A binder for this DUF2004 domain-containing protein from Actinomycetes faces a mixed chemical problem. The surface is rich in acidic side chains, yet its strands and loops also expose backbone groups and a few hydrophobic and aromatic residues, all of which a small helical protein has to accommodate at once.

Target sequence: MTMEHDFFGILGSDDAGEVYWSETAELGDQDIEIDLSSPDEDSVTSEALDIAAAMINNIEDLDSAARESLVAELTTKATPTSTYIDQHVEEMDPEALADAIIWDSGDQQIDFLRSLRLQRVGFHPHHTGGDEHFALLEYSISPDDTDSLLIVAIDINGDTVQISIEN

Starting design, an 84-residue minibinder: SKEEKLEEKEKGMTPRQRRRYRERLKGMQPHLELYLKALADTEISEVNFKHMLRLAKELGEAGLLTDEMRERAERITRKYERQQ

All structures and binding outcomes here are computed, with nothing measured in the lab. The binder meets the target through its second and third helices. Every change is made in the binder, and each trial is compared with the parent, the best design up to that point.

Trial 1 is P30G/A38V, both in helix 2. Pro30 only grazes the target's Asp14, and Ala38 scarcely reaches its Ile10. Against the parent, the variant wins on predicted affinity, and both changes are kept. Val38 now rests against Ile10, while Gly30 has no steady partner. The binder's Thr14 and Gln17 also gain hydrogen bonds to the target's Asp147 and Pro143 backbone, respectively. Better hydrophobic contact and the removal of a helix-straining proline are both plausible reasons.

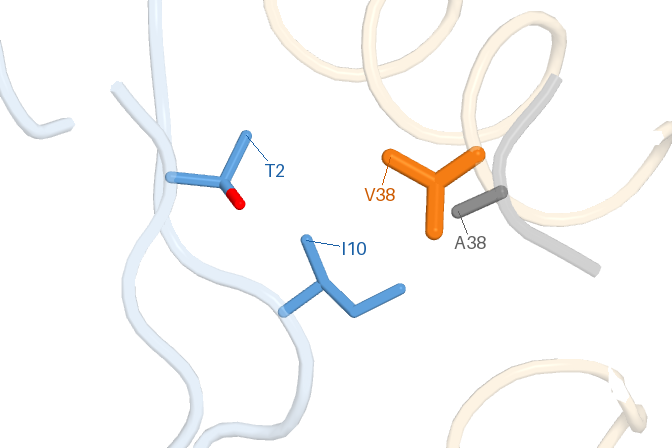
A38V beside the target's Thr2 and Ile10, with the old side chain gray, the new one orange and target residues blue. Here and below, any dashes link polar atoms that lie close in one sampled model; only those that persist from model to model count as bonds in the text.

Trial 2 is Y35H, in helix 2, where the tyrosine lies against the target's Ile10 and hydrogen-bonds to its backbone. The change raises predicted affinity and is carried forward. His35 keeps the side-chain contact but not the hydrogen bond, and the binder's Arg16 gains a bond to the target's Glu166 backbone. The smaller ring may fit more easily, but the contacts do not really explain the gain.

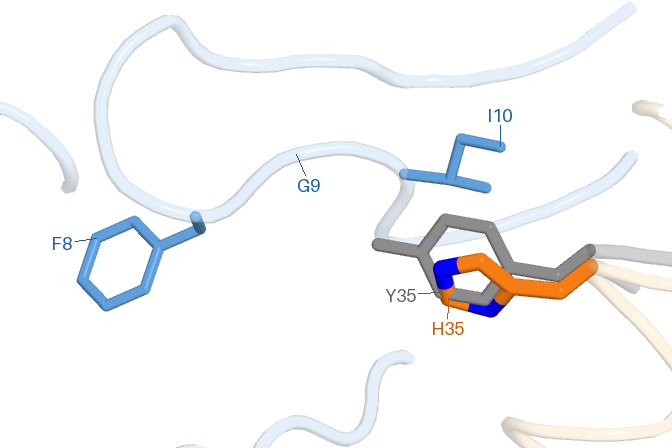
Y35H with the target's Phe8, Gly9 and Ile10.

Trial 3 is H51N, in helix 3. In the current parent, His51 only brushes the target's Phe7, Phe8, Trp21 and Glu23. The variant comes out at about predicted parity and is not adopted. Asn51 hydrogen-bonds to the Phe8 backbone, a natural role for a short amide, but the binder's Leu34 loses contact with the target's Leu11. The two effects may cancel.

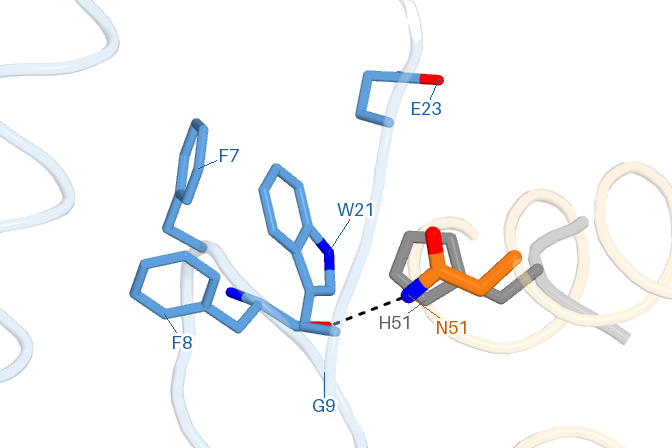
H51N among the target's Phe7, Phe8, Trp21 and Glu23.

Trial 4 is Q17R/M28Q/H51N. In helix 2, Gln17 bonds to the target's Pro143 backbone and Met28 skims its Tyr20 and Ser22, while His51 sits as before. Against the parent, this variant wins on modelled affinity, and all three changes stay. Arg17 forms a salt bridge with the target's Asp144, Gln28 remains peripheral, and Asn51 again finds the Phe8 backbone. Nearby, the binder's Gly30 and His31 gain hydrogen bonds to the backbone of the target's Asp14 and Gly12, although Arg16 loses its salt bridge to Asp147. Since H51N alone was neutral, the new charge pair is an attractive explanation, but it is not isolated.

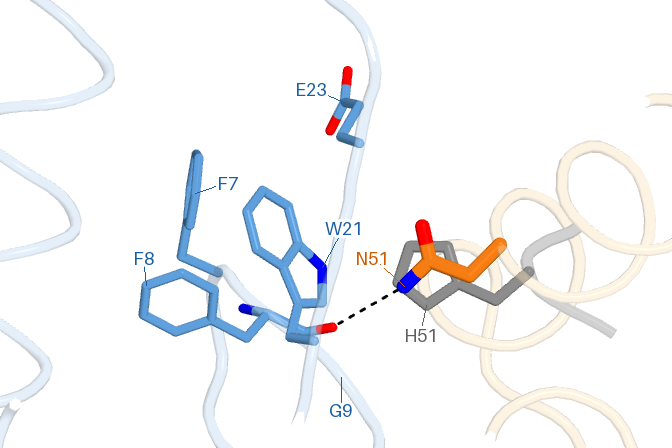
H51N, one change of this set, with the target's Phe7, Phe8, Trp21 and Glu23.

Trial 5 is R20Q/G27A/E33A/V47L. The binder's Arg20 pairs with the target's Glu138 and Glu166 but also lies near its like-charged Arg120. The binder's Gly27 and Glu33 make only glancing contact with the target's Tyr20 and Asp14, as does Val47, in helix 3, with the loop from Asp6 to Gly9. Together the changes raise predicted affinity, and this becomes the parent. Ala27 now meets Tyr20, Ala33 meets Asp14, and Leu47 settles on Phe8 and Gly9. Gln20 gives up both salt bridges along with the repulsion. Closer nonpolar contact and fewer like charges in proximity probably outweigh the lost ion pairs.

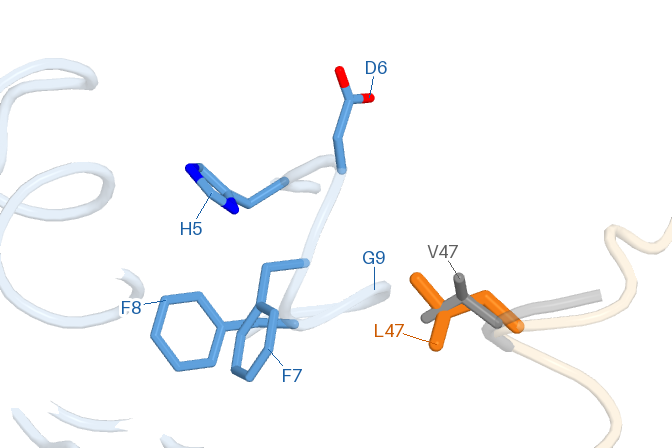
V47L against the target's loop from His5 to Gly9.

Trial 6 is R24E/H31S/L34G, all in helix 2. Arg24 forms salt bridges with the target's Glu33 and Asp35 and bonds to its Glu23 backbone. His31 bonds to the backbone of the target's Gly12 and Tyr20 and leans on Tyr20 and Trp21, while Leu34 covers its Ile10, Gly12 and Ser13. The result is a large predicted loss. Glu24 faces two acids, Ser31 retains only the Tyr20 contact, and Gly34 hardly reaches the surface. Repulsion and lost packing could each contribute.

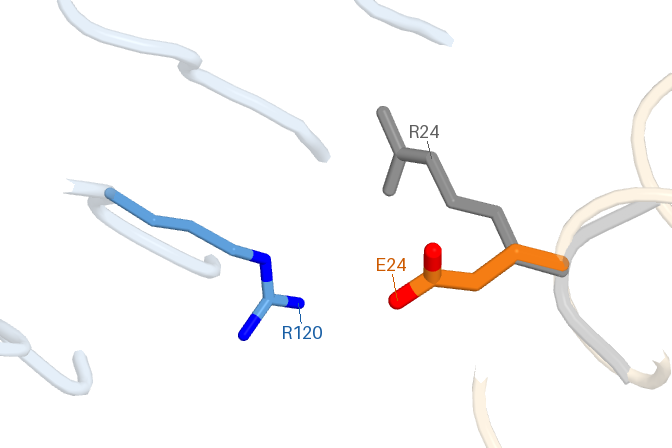
R24E and the target's Arg120, with the parent superimposed on the variant's pose.

Trial 7 is R24A/L39V. Arg24 holds the target's acidic pair, and Leu39, further along helix 2, touches the target's Ile10. Against the parent, the variant loses heavily on predicted affinity. It cannot be placed on the target reliably, so no new contacts can be read. Alanine cannot form salt bridges and valine has less reach than leucine, and either could matter.

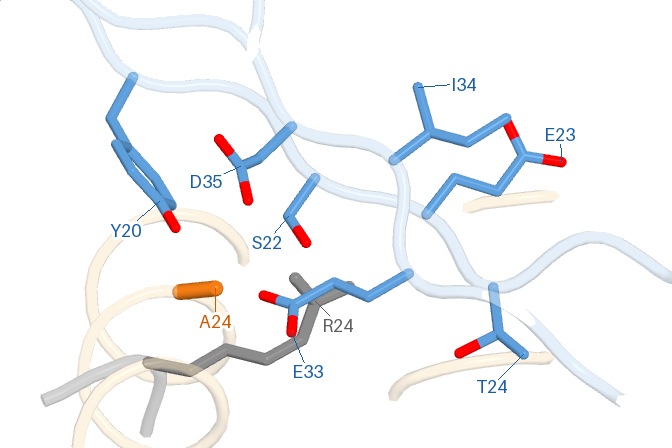
R24A with target residues including Glu23, Glu33 and Asp35.

Trial 8 is R16E. Near the start of helix 2, Arg16 lies against the target's Asp147 and hydrogen-bonds with it, partly through backbone groups. This single change sharply lowers predicted affinity and leaves the binding geometry uncertain. A carboxylate here would probably be repelled by the target's Asp147 and nearby Glu166, and it lacks arginine's side-chain hydrogen-bond donors.

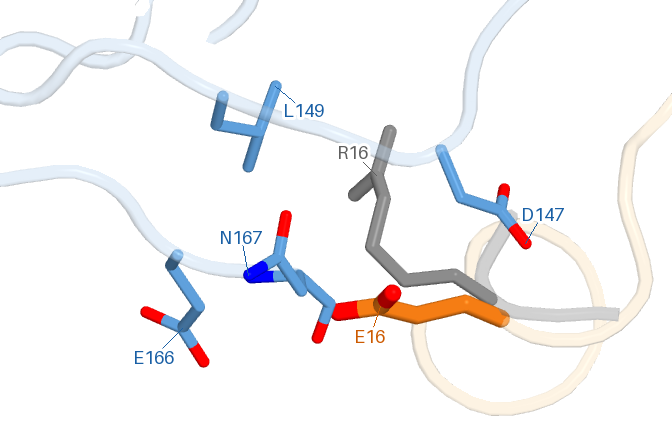
R16E near the target's Asp147, Leu149 and Glu166, with the variant superimposed on the earlier design's pose.

Trial 9 is R24F/L47Y, replacing the arginine at the target's Glu33 and Asp35 and the leucine on its Phe8 and Gly9. A large predicted loss follows. Phe24 still touches Glu33 but cannot pair with its charge. Tyr47 keeps the leucine's contacts and adds hydrogen bonds to the target's Phe7 backbone and Trp21, yet the binder's Asn51 and Arg54 lose contacts with Phe8 and Glu23. The missing salt bridges are a likely cause, and the larger ring may also displace helix 3.

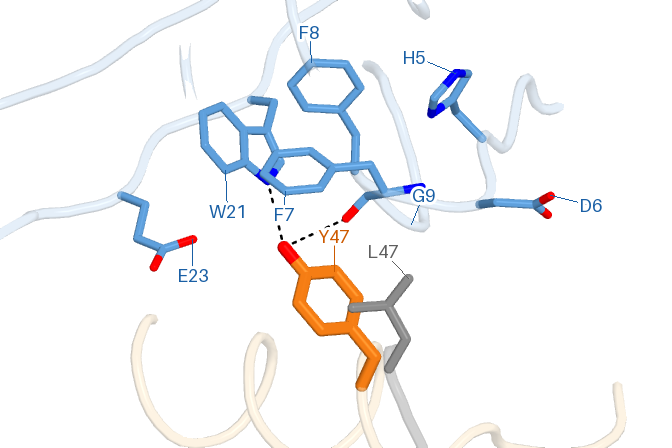
L47Y with the target's loop from His5 to Gly9, plus Trp21 and Glu23.

Trial 10 is A27L/G30Y/L34D, along helix 2. Ala27 touches the target's Tyr20, Gly30 shares a backbone hydrogen bond with its Asp14, and Leu34 spans its Ile10, Gly12 and Ser13. Against the parent, the variant loses badly on computed affinity. Leu27 keeps the Tyr20 contact, but Tyr30 has no stable partner and Asp34 touches only Ser13. Bulk at position 30 may prevent close backbone approach, and a carboxylate is a poor cover for isoleucine.

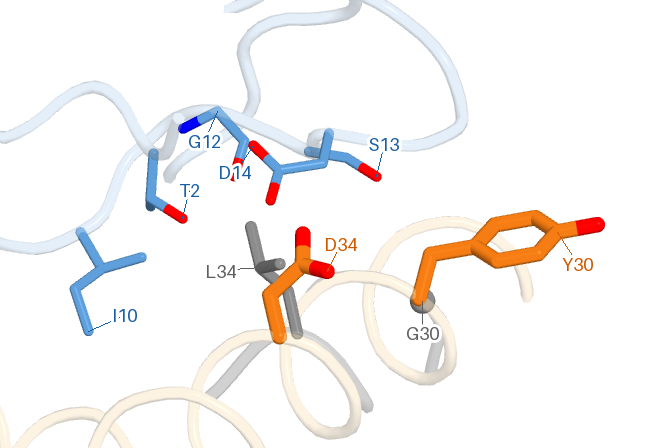
L34D and G30Y with the target's Ile10, Gly12, Ser13 and Asp14.

Trial 11 is L34F, a single change to that leucine over the target's Ile10, Gly12 and Ser13. It leaves predicted affinity about unchanged, and the parent stands. Phe34 keeps those contacts and extends to the target's Thr2, while the binder's Ala33 comes away from Asp14. The position appears to accept a larger hydrophobe without rewarding it.

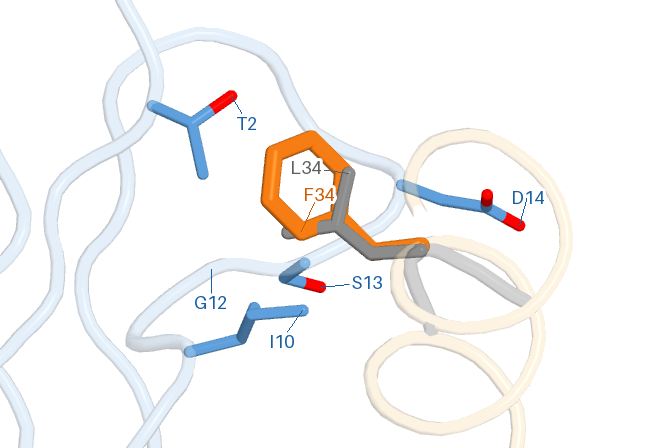
L34F with the target's Thr2, Ile10, Gly12 and Ser13.

Trial 12 is R24Y/L34F, combining that leucine replacement with a change to the arginine that bridges the target's Glu33 and Asp35. The variant shows a predicted loss. Phe34 makes the same contacts as it did alone, and Tyr24 lies against Glu33 without any salt bridge. Because L34F by itself was neutral, the loss points to position 24, where aromatic contact apparently cannot stand in for a positive charge.

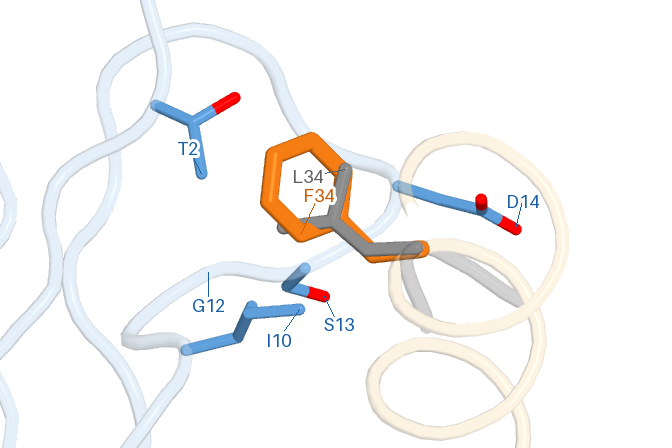
L34F, one change of this pair, with the target's Thr2, Ile10, Gly12 and Ser13.

Trial 13 is Q28L, in helix 2, where the glutamine is at the fringe of the target's Tyr20 and Ser22. Against the parent, the variant roughly ties on predicted affinity and is not kept. Leu28 is just as loosely engaged, which may be why its chemistry matters little. The binder's Arg24 loses its links to the target's Glu23 backbone and Asp35 but keeps Glu33, suggesting that not all of its contacts are essential.

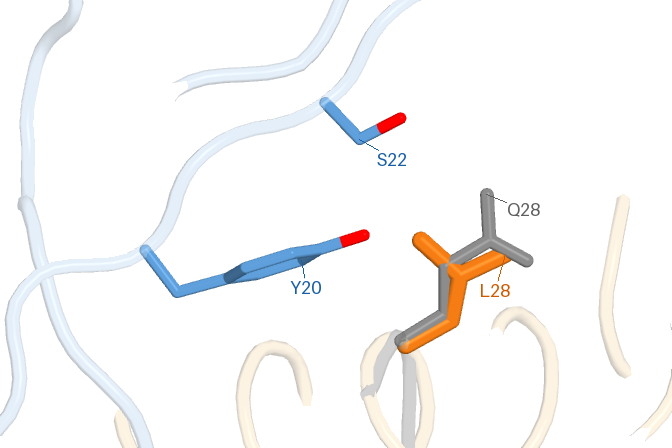
Q28L beside the target's Tyr20 and Ser22.

Trial 14 is L47A, at the helix 3 leucine that sits on the target's Phe8 and Gly9. The change lowers predicted affinity. Ala47 only grazes the loop, and the binder's Val38 loses contact with the target's Thr2, although Asn48 gains one with Gly9. A methyl group is probably too short to fill this space, which supports a role for V47L in the earlier gain.

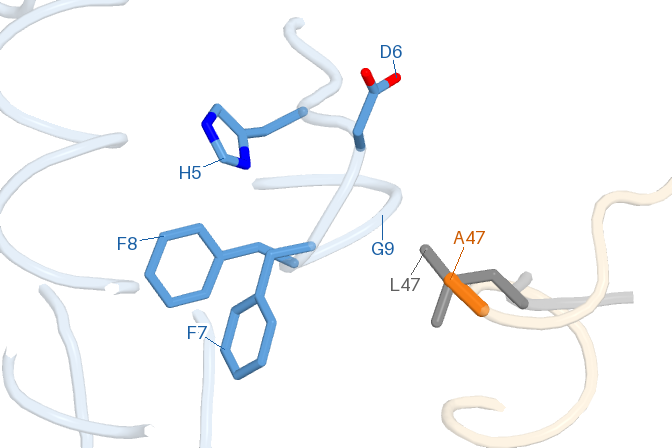
L47A against the target's loop from His5 to Gly9.

Trial 15 is G30Q/H31S/N48M/R54K. Gly30 and His31 bond to the target's backbone at Asp14, Gly12 and Tyr20. In helix 3, Asn48 bonds to the target's Glu4 and Ile10 backbone, and Arg54 bonds to its Ser22 backbone and touches Glu23. The predicted loss is large, and no trustworthy arrangement of the complex emerges. Several hydrogen bonds are put at risk together, so no one change can be blamed.

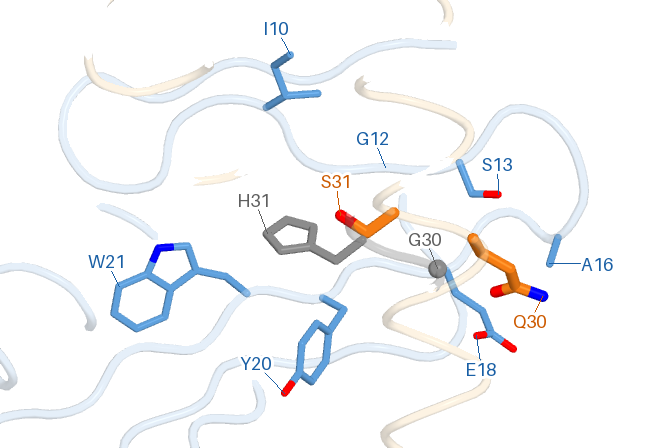
H31S and G30Q with target residues including Gly12, Ser13, Tyr20 and Trp21.

Trial 16 is V38L, at the helix 2 valine touching the target's Thr2 and Ile10. Against the parent, the variant about ties on modelled affinity, so valine stays. Leu38 meets the same two residues, and either branched hydrophobe seems able to cover them.

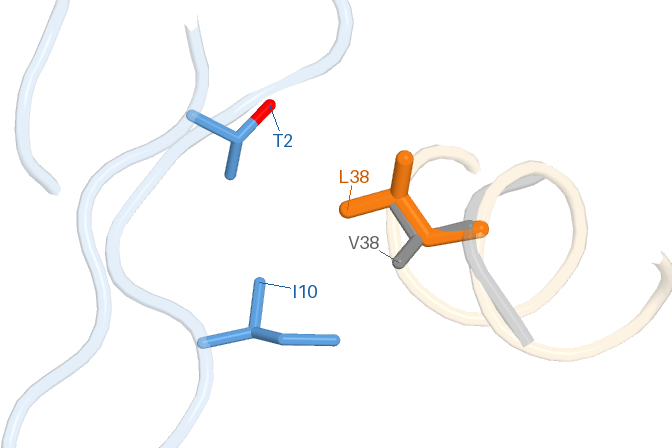
V38L with the target's Thr2 and Ile10.

Trial 17 is R16L/R24P/L39A/L47Y. The two arginines engage the target's Asp147 and its Glu33 and Asp35, while the two leucines touch its Ile10 and its Phe8 and Gly9. The set greatly lowers predicted affinity, and the binder's placement is too uncertain to give contacts. Removing two positive charges probably hurts, and a proline within helix 2 may distort the scaffold as well.

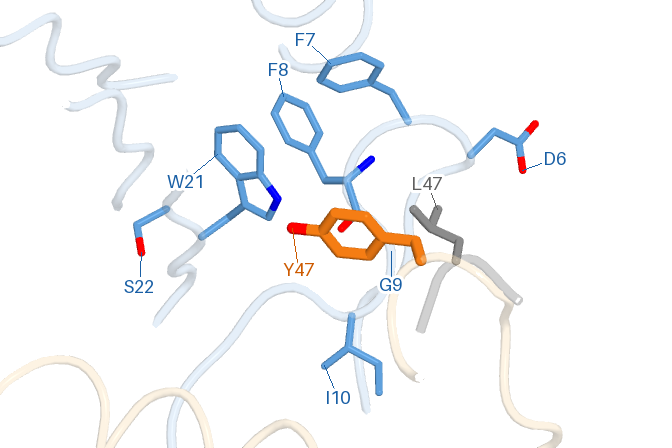
L47Y near the target's Phe7, Phe8, Gly9 and Trp21, with the variant superimposed on the earlier design's pose.

Trial 18 is R17Y/R24A/N51Q/R54A. Arg17 pairs with the target's Asp144 and Arg24 with its Glu33 and Asp35, while Asn51 and Arg54 bond to its backbone at Phe8 and Ser22. The outcome is a large predicted loss. Tyr17 bonds to the target's Gln119 instead, Gln51 switches to the Ser22 backbone, and the two alanines contribute almost no contact. Stripping three arginines from a face that meets an acidic surface is the likely cause.

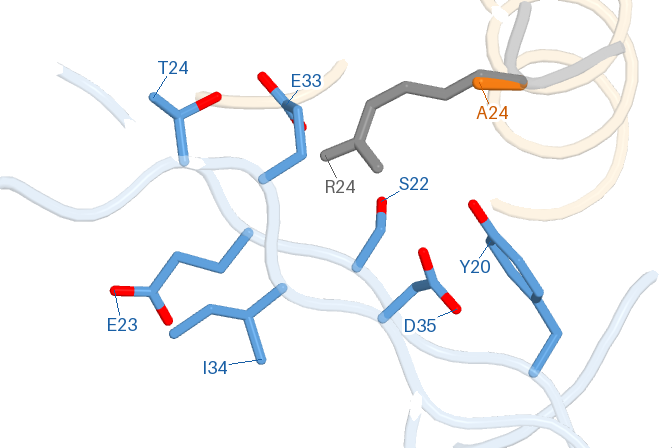
R24A with target residues including Tyr20, Glu33 and Asp35.

The best design overall is the one from trial 5, carrying Q17R/R20Q/G27A/M28Q/P30G/E33A/Y35H/A38V/V47L/H51N. It is predicted to bind far better than the start, with a confidently modelled interface.

Final sequence: SKEEKLEEKEKGMTPRRRRQYRERLKAQQGHLALHLKVLADTEISELNFKNMLRLAKELGEAGLLTDEMRERAERITRKYERQQ

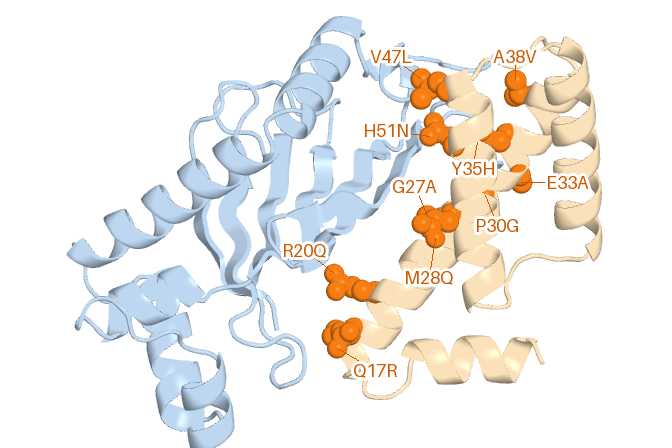
The whole final complex, with the target pale blue, the binder pale orange and side chains that differ from the start as orange spheres.

The predictions favor a binder that places arginines against this target's acidic patches: Arg16 at Asp147, Arg24 at Glu33 and Asp35, and, on less direct evidence, Arg17 at Asp144. Reversing the charge at binder position 16 is very costly, and every variant lacking Arg24 fares worse. Position 20, near the target's Arg120, can do without a positive charge.

They also favor nonpolar cover for the target's loop around Phe8 and Ile10, with leucine or phenylalanine at binder position 34, valine or leucine at 38, and leucine at 39 and 47. His35 is preferred to tyrosine, and position 28 is tolerant. Small residues at 27, 30 and 33 appear to let helix 2 sit close, while His31, Asn48, Asn51 and Arg54 supply hydrogen bonds to the target's backbone, though most of these positions were changed only in groups. The changes to avoid are acids facing the target's carboxylates, uncharged replacements for Arg24, shrinking Leu47 and, more tentatively, bulk at 30 or loss of the hydrophobe at 34.